# A nanobody against the strands of the penicillinase repressor

An isoleucine, flanked by aromatic and basic side chains, marks the site studied here on the penicillinase repressor from Bacillota. All structures and binding effects were computed from modelled interfaces, and none was measured.

Target: MSKRTVFTELSVCETLIMRQIWAYEGDIPVQTLIVKLNEEYGKNYARTTVVTFLSKLKEKKFVETYRIGKMSFAKALRTEEDYRRKVIQDDADFWFEGKPSALLASLCEGRKLSKEEAAKIKELIKTAE

Starting nanobody: EVQLVESGGGLVQPGGSLRLSCAASGRTSSIYAMGWFRQAPGKGRELVASIDAEDGDTYYPDSVEGRFTISRDNAKRMVYLQMNSLRAEDTAVYYCAALVEIRGDYFWKYWGQGTQVTVSS

A model of the two together, with the target as the first chain:
Amino acid sequence: MSKRTVFTELSVCETLIMRQIWAYEGDIPVQTLIVKLNEEYGKNYARTTVVTFLSKLKEKKFVETYRIGKMSFAKALRTEEDYRRKVIQDDADFWFEGKPSALLASLCEGRKLSKEEAAKIKELIKTAE
Amino acid sequence: EVQLVESGGGLVQPGGSLRLSCAASGRTSSIYAMGWFRQAPGKGRELVASIDAEDGDTYYPDSVEGRFTISRDNAKRMVYLQMNSLRAEDTAVYYCAALVEIRGDYFWKYWGQGTQVTVSS
């Protein structure tokens, strides 16, 4: 079983692409995306491979693409924050029966929170009530 | 520095036409392409037309292709958007934007203030 949850909409490769699109300020040229994927993740993706993944992301309504002359651009249609929240919620539902306390217990297992981090978590619990 | 000013927005009935204009001034020789974007309430900006500054090649997304036409007049430093067969879903603020190259990357850096287009019976 992959470390990706069975409830995510995106494959590992699609997720890597989306993270680069989200990190870029503005709409990203596809050539720049290829360079950043290969540099950041140690990959050797050809252009055709990245275009194939972009087509899948377009079908899933995660990106839109357009062309300016010979250059292609990609833009995200969903924010990273919304996607991240959904993934964490889906994981909590699947692995922890939707119980945030069980998720937190699992994250804390085998490590200690700093006083600073523990204080931040306590404040977040107050705002979630 | 590039300044962009849109005009031509207004109220129009479904099926009608409207022509938007964008006057560009300043250091326009650095512009790689011009584009028209629109933003409906609660939505992100969407490219609806672009024109390459070098060869005049145009691009339209499927949602407007066949209905919208971008053109330019380089002598007057003007870019136009002809919008035909307008629909209620075309209601938005329309922005003119300029694409420039900075250190090998390309950015929509310059934007006008926008012009409202409302399609309503």

Residues are numbered sequentially along each chain, not by an antibody scheme. The isoleucine, target Ile68, was initially covered by binder Tyr32, Leu99 and Trp108. Each variant was compared with the baseline, meaning the best design up to that point.

## CDR1 and CDR3

Introducing Asp105 to Val and Lys109 to Phe in CDR3 gave a large decline in predicted binding. Asp105 had hydrogen-bonded to target Thr32, while Lys109 had no steady contact. The variant could not be placed reliably, leaving the cause unclear.

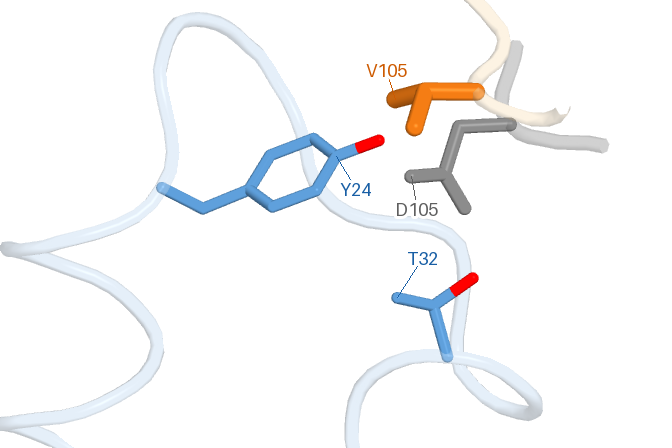
Asp105 to Val on the earlier pose near target Tyr24 and Thr32, with the old side chain gray, the new one orange and the target blue. Here and below, any dashes link polar atoms that lie close in one sampled model; the text counts only contacts that most of the models share.

Met34 to Trp in CDR1, with Lys109 to Phe, was a probable impairment. Neither original residue had steadily touched the target, and no dependable pose emerged. Position 34 usually faces the nanobody core, where tryptophan may have been too bulky.

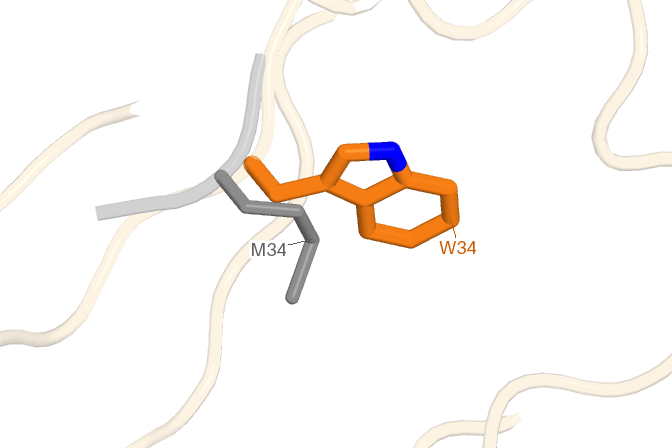
Met34 to Trp, with no target residue close enough to draw.

The predicted outcome for Tyr32 to Glu with Lys109 to Glu was a large loss. The pose was uncertain, but binder Tyr32 had rested on target Ile68 and Met71, greasy side chains that probably suit a ring better than a carboxylate.

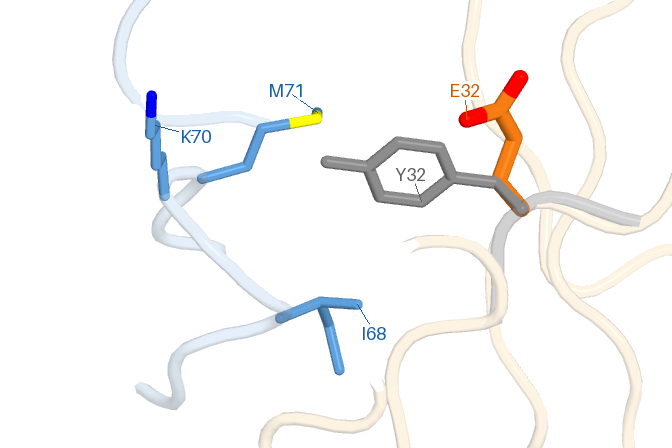
Tyr32 to Glu on the earlier pose, near target Ile68, Lys70 and Met71.

Bearing Tyr32 to Ser, Ala53 to Thr and Tyr106 to Ile, the binder was predicted to bind much less strongly, with no settled orientation. Ala53 had made no steady contact, but the tyrosines had together covered target Ile68, Met71 and Phe73. Smaller residues plausibly left that patch exposed.

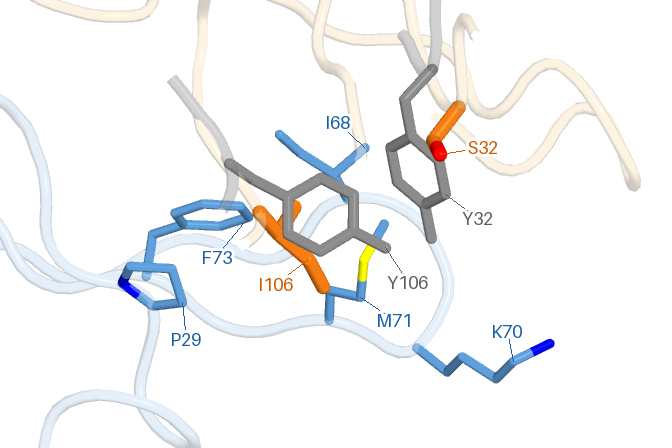
Tyr106 to Ile and Tyr32 to Ser near target Ile68, Met71 and Phe73.

Combining Ala33 to Gly, Asp105 to Val and Lys109 to Phe greatly destabilized the modelled complex. Ala33 had only grazed target Ile68. Trimming it did not rescue the pair from the first variant, and the pose remained unresolved.

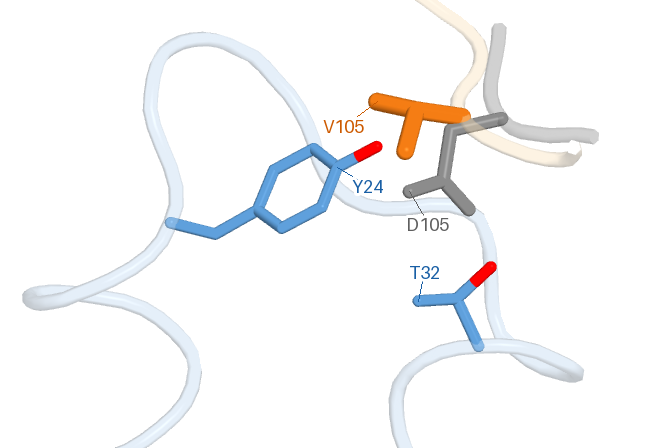
Asp105 to Val on the earlier pose, near target Tyr24 and Thr32.

## CDR2 and neighboring loops

Tyr32 to Ser with Asp57 to Ser likely made a looser binder. No trustworthy pose was found, although serine could be expected to replace neither the ring on target Ile68 and Met71 nor the salt bridge from Asp57 to target Arg67.

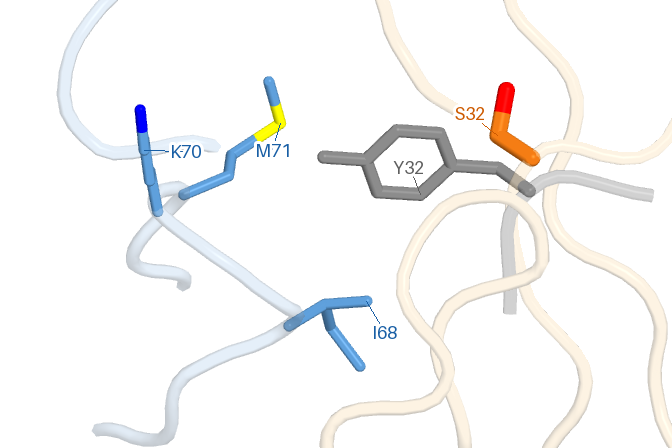
Tyr32 to Ser near target Ile68, Lys70 and Met71.

Introducing Asp57 to Asn and Tyr106 to Val brought a steep decline in predicted binding, without a clear placement. The mutations removed the charge paired with target Arg67 and the ring lying on target Met71 and Phe73. Either could have mattered.

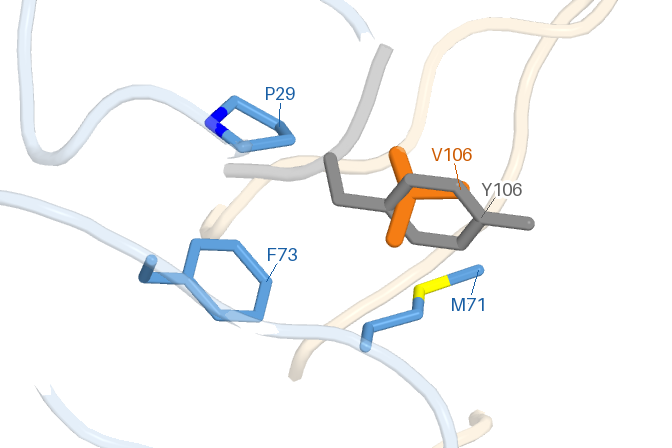
Tyr106 to Val near target Pro29, Met71 and Phe73.

Tyr59 to Thr with Asp105 to Glu was a probable wash, so the baseline stood. Binder Tyr59 had packed on target Tyr66 and Arg67 and hydrogen-bonded to the Thr65 backbone. Threonine bonded to the Arg67 backbone instead, perhaps compensating. Glu105 only brushed target Tyr24 and Thr32, and the binder lost both Asp57's salt bridge and Tyr32's packing on Ile68.

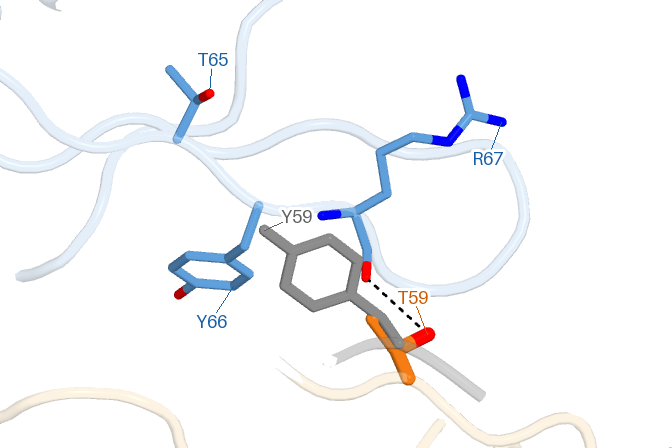
Tyr59 to Thr near target Thr65, Tyr66 and Arg67.

## The hydrophobic patch and its rim

For Ala33 to Gly, Asp105 to Val and Trp108 to Lys, the predicted outcome was a large gain, and all three entered the baseline. The pose shifted. Gly33 still grazed target Ile68, while Val105 packed on target Gln31 and Thr32 and made a backbone hydrogen bond to the latter. Lys108 kept neither Trp108's hydrogen bond to target Tyr66 nor its packing on Ile68.

Framework Phe37 now met those two residues, and binder Tyr32 left Ile68 and bonded to the target Lys70 backbone. Binder Tyr106 lost target Met71, and Phe107 lost target Tyr24. Removing the bulky tryptophan may have allowed this reseating, but no variant isolated that mutation.

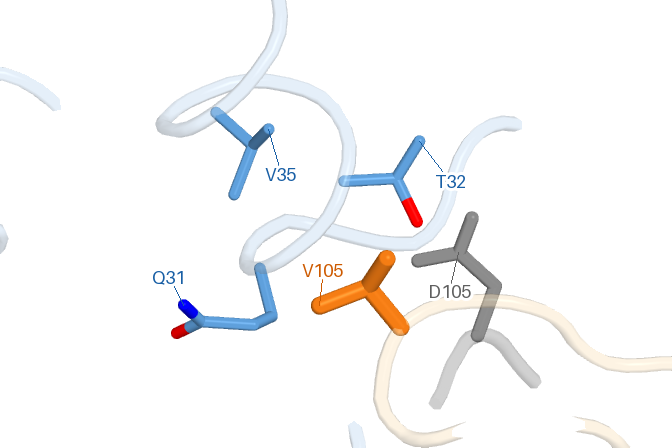
Asp105 to Val, with the old binder laid onto the new pose, near target Gln31, Thr32 and Val35.

Carrying Gly33 to Asp and Phe107 to Tyr, the binder was expected to bind far less strongly and could not be positioned reliably. Phe107 had lain on target Pro29 and Met71, and Gly33 beside Ile68, where a charged side chain may have been hard to accommodate.

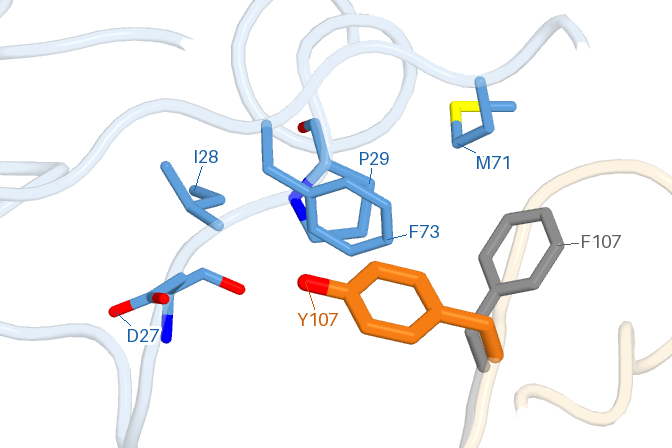
Phe107 to Tyr on the earlier pose, near target Pro29, Met71 and Phe73.

Tyr32 to Arg, Tyr59 to Ile and Leu99 to Ile together sharply destabilized the predicted complex. Arg32 lost the contacts with target Lys70 and Met71, and Ile59 held Arg67 but not Tyr66. Ile99 added Met71 to leucine's partners, Ile68 and Phe73. Elsewhere, binder Lys109 gained a salt bridge to target Asp27, while Asp52 traded its salt bridge to target Lys70 for a bond to that residue's backbone. Binder Leu47 left Ile68, and Thr58 lost its backbone bond to Arg67. The losses apparently outweighed the additions.

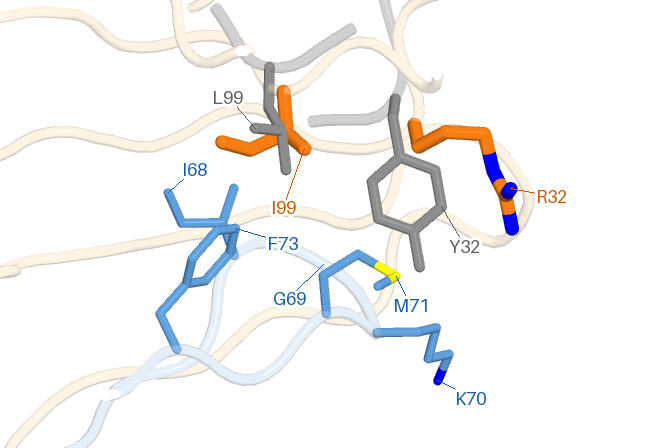
Leu99 to Ile and Tyr32 to Arg near target Ile68, Lys70, Met71 and Phe73.

Phe107 to Tyr with Lys109 to Phe likely made a tighter binder, and both were carried forward. Tyr107 kept target Met71 but released Pro29. Phe109 packed on target Ile68 and Phe73, which lysine had hardly reached. This hydrophobic cover may have outweighed Phe37's departure from Ile68 and Val105's lost Gln31 packing and backbone bond. Phe109 had featured in poorer variants before the pose shifted, so its value probably depended on context.

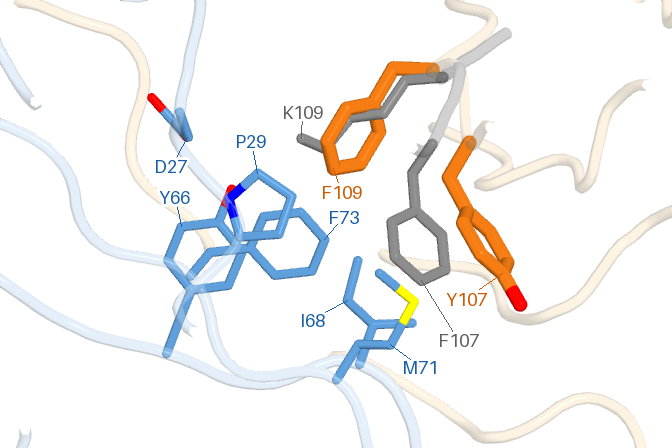
Lys109 to Phe and Phe107 to Tyr near target Ile68, Met71 and Phe73.

## Along the target strands

Introducing Gly33 to Asp, Ile51 to Leu and Tyr59 to His caused a large predicted decline and left no credible pose. Gly33 and Ile51 had skimmed target Ile68, while Tyr59 had spanned target Thr65 to Arg67. Both Asp33 variants fared badly, suggesting that charge or bulk was unwelcome there.

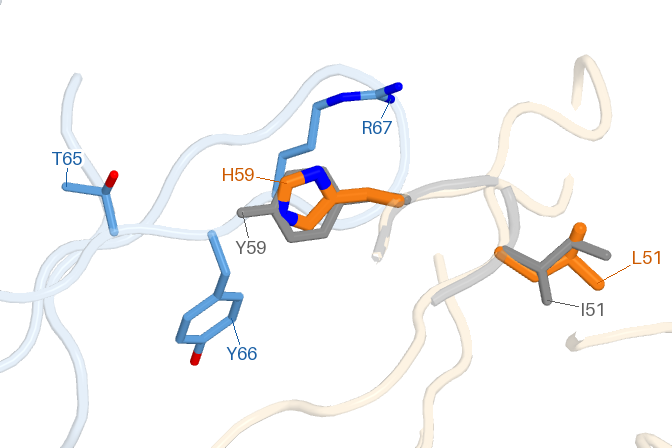
Tyr59 to His and Ile51 to Leu on the earlier pose, near target Thr65, Tyr66 and Arg67.

Asp55 to Glu, Tyr107 to Glu and Phe109 to Thr amounted to a probable severe impairment, with the orientation undetermined. Asp55 had formed a salt bridge with target Lys70, and glutamate kept that charge. The likelier cost was replacing the rings over target Ile68, Met71 and Phe73 with polar groups.

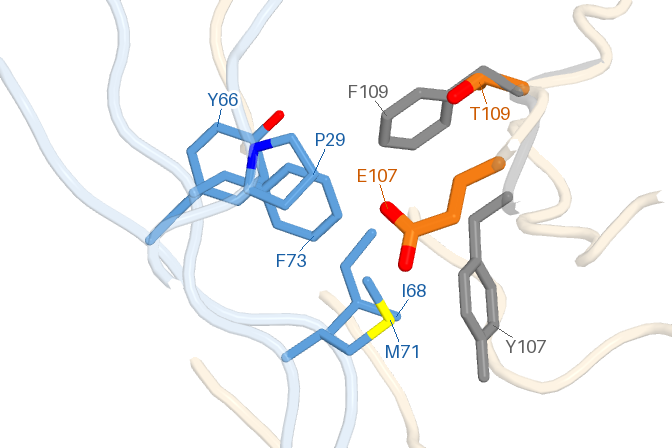
Tyr107 to Glu and Phe109 to Thr on the earlier pose, near target Ile68, Met71 and Phe73.

The computed outcome for Ser50 to Tyr, Tyr59 to Lys and Leu99 to Val was a heavy loss, without a convincing pose. Ser50 had bonded to the target Arg67 backbone and packed on Ile68, where tyrosine may not fit. Lys59 could have repelled Arg67, and Val99 offered less reach toward target Ile68 and Phe73.

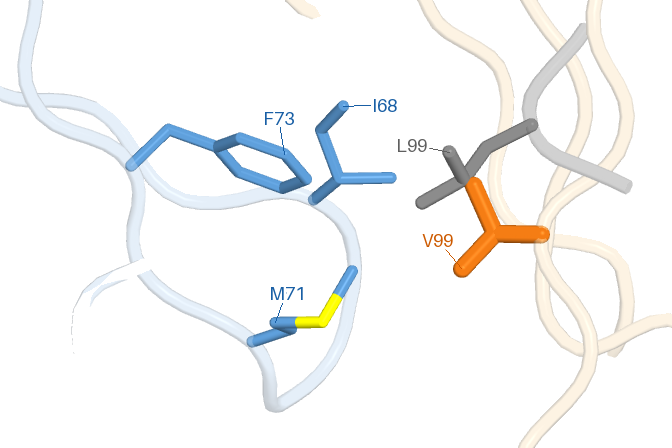
Leu99 to Val near target Ile68, Met71 and Phe73.

With Tyr32 to Leu, Asp57 to Tyr and Tyr59 to Asp, the binder was predicted to bind less strongly. Leu32 lost the bond to the target Lys70 backbone and scarcely reached Gly69 and Met71. Tyr57 packed on target Arg67 in place of the salt bridge, which Asp59, only grazing that arginine, did not restore. Binder Thr58 also lost its backbone bond.

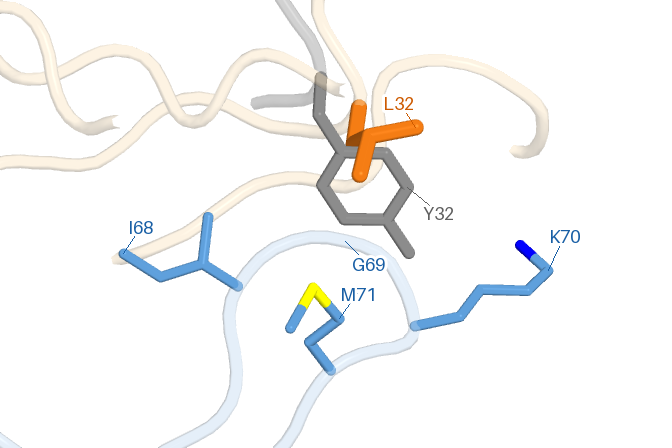
Tyr32 to Leu near target Gly69, Lys70 and Met71.

Tyr59 to Asn, Leu99 to Asn and Tyr107 to Gln strongly destabilized the modelled complex. No firm pose was obtained, but the amides were probably poor substitutes for side chains that had packed on target Tyr66, Arg67, Ile68, Met71 and Phe73.

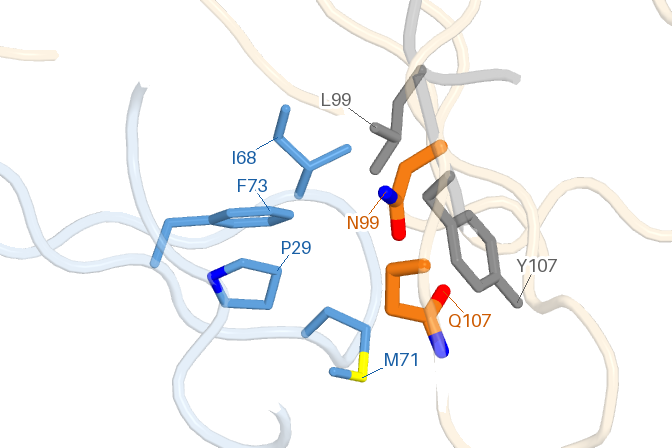
Leu99 to Asn and Tyr107 to Gln near target Ile68, Met71 and Phe73.

## The resulting interface

The best design carried Ala33 to Gly, Asp105 to Val, Phe107 to Tyr, Trp108 to Lys and Lys109 to Phe. It was predicted to bind far better than the start, with moderate confidence in its interface.

Final nanobody: EVQLVESGGGLVQPGGSLRLSCAASGRTSSIYGMGWFRQAPGKGRELVASIDAEDGDTYYPDSVEGRFTISRDNAKRMVYLQMNSLRAEDTAVYYCAALVEIRGVYYKFYWGQGTQVTVSS

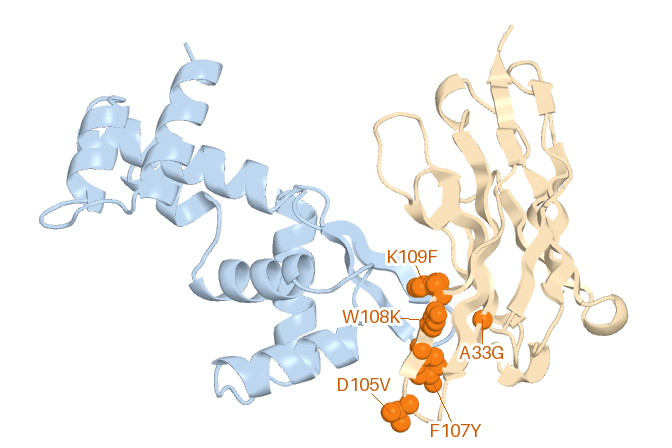
The final complex, with the target pale blue, the binder pale orange and the mutated side chains as orange spheres.

Because mutations came in groups, the preferences at individual positions remained inferences. The predictions favored hydrophobic cover for target Ile68, Met71 and Phe73, supplied by binder Leu99, Tyr107 and Phe109, with Tyr32 also bonding to the target Lys70 backbone. Binder Phe37, Leu47 and Tyr59 covered target Tyr66, although a variant with Thr59 had been tolerated early on.

Around this patch, the favored design paired binder Asp55 and Asp57 with target Lys70 and Arg67. Binder Ser50 and Thr58 made hydrogen bonds along the strand at Arg67, and Arg45 made a backbone bond to target Lys75. The predictions argued against replacing Tyr32, putting aspartate at binder position 33, enlarging Ser50, or exchanging the hydrophobic cover for small polar or charged side chains.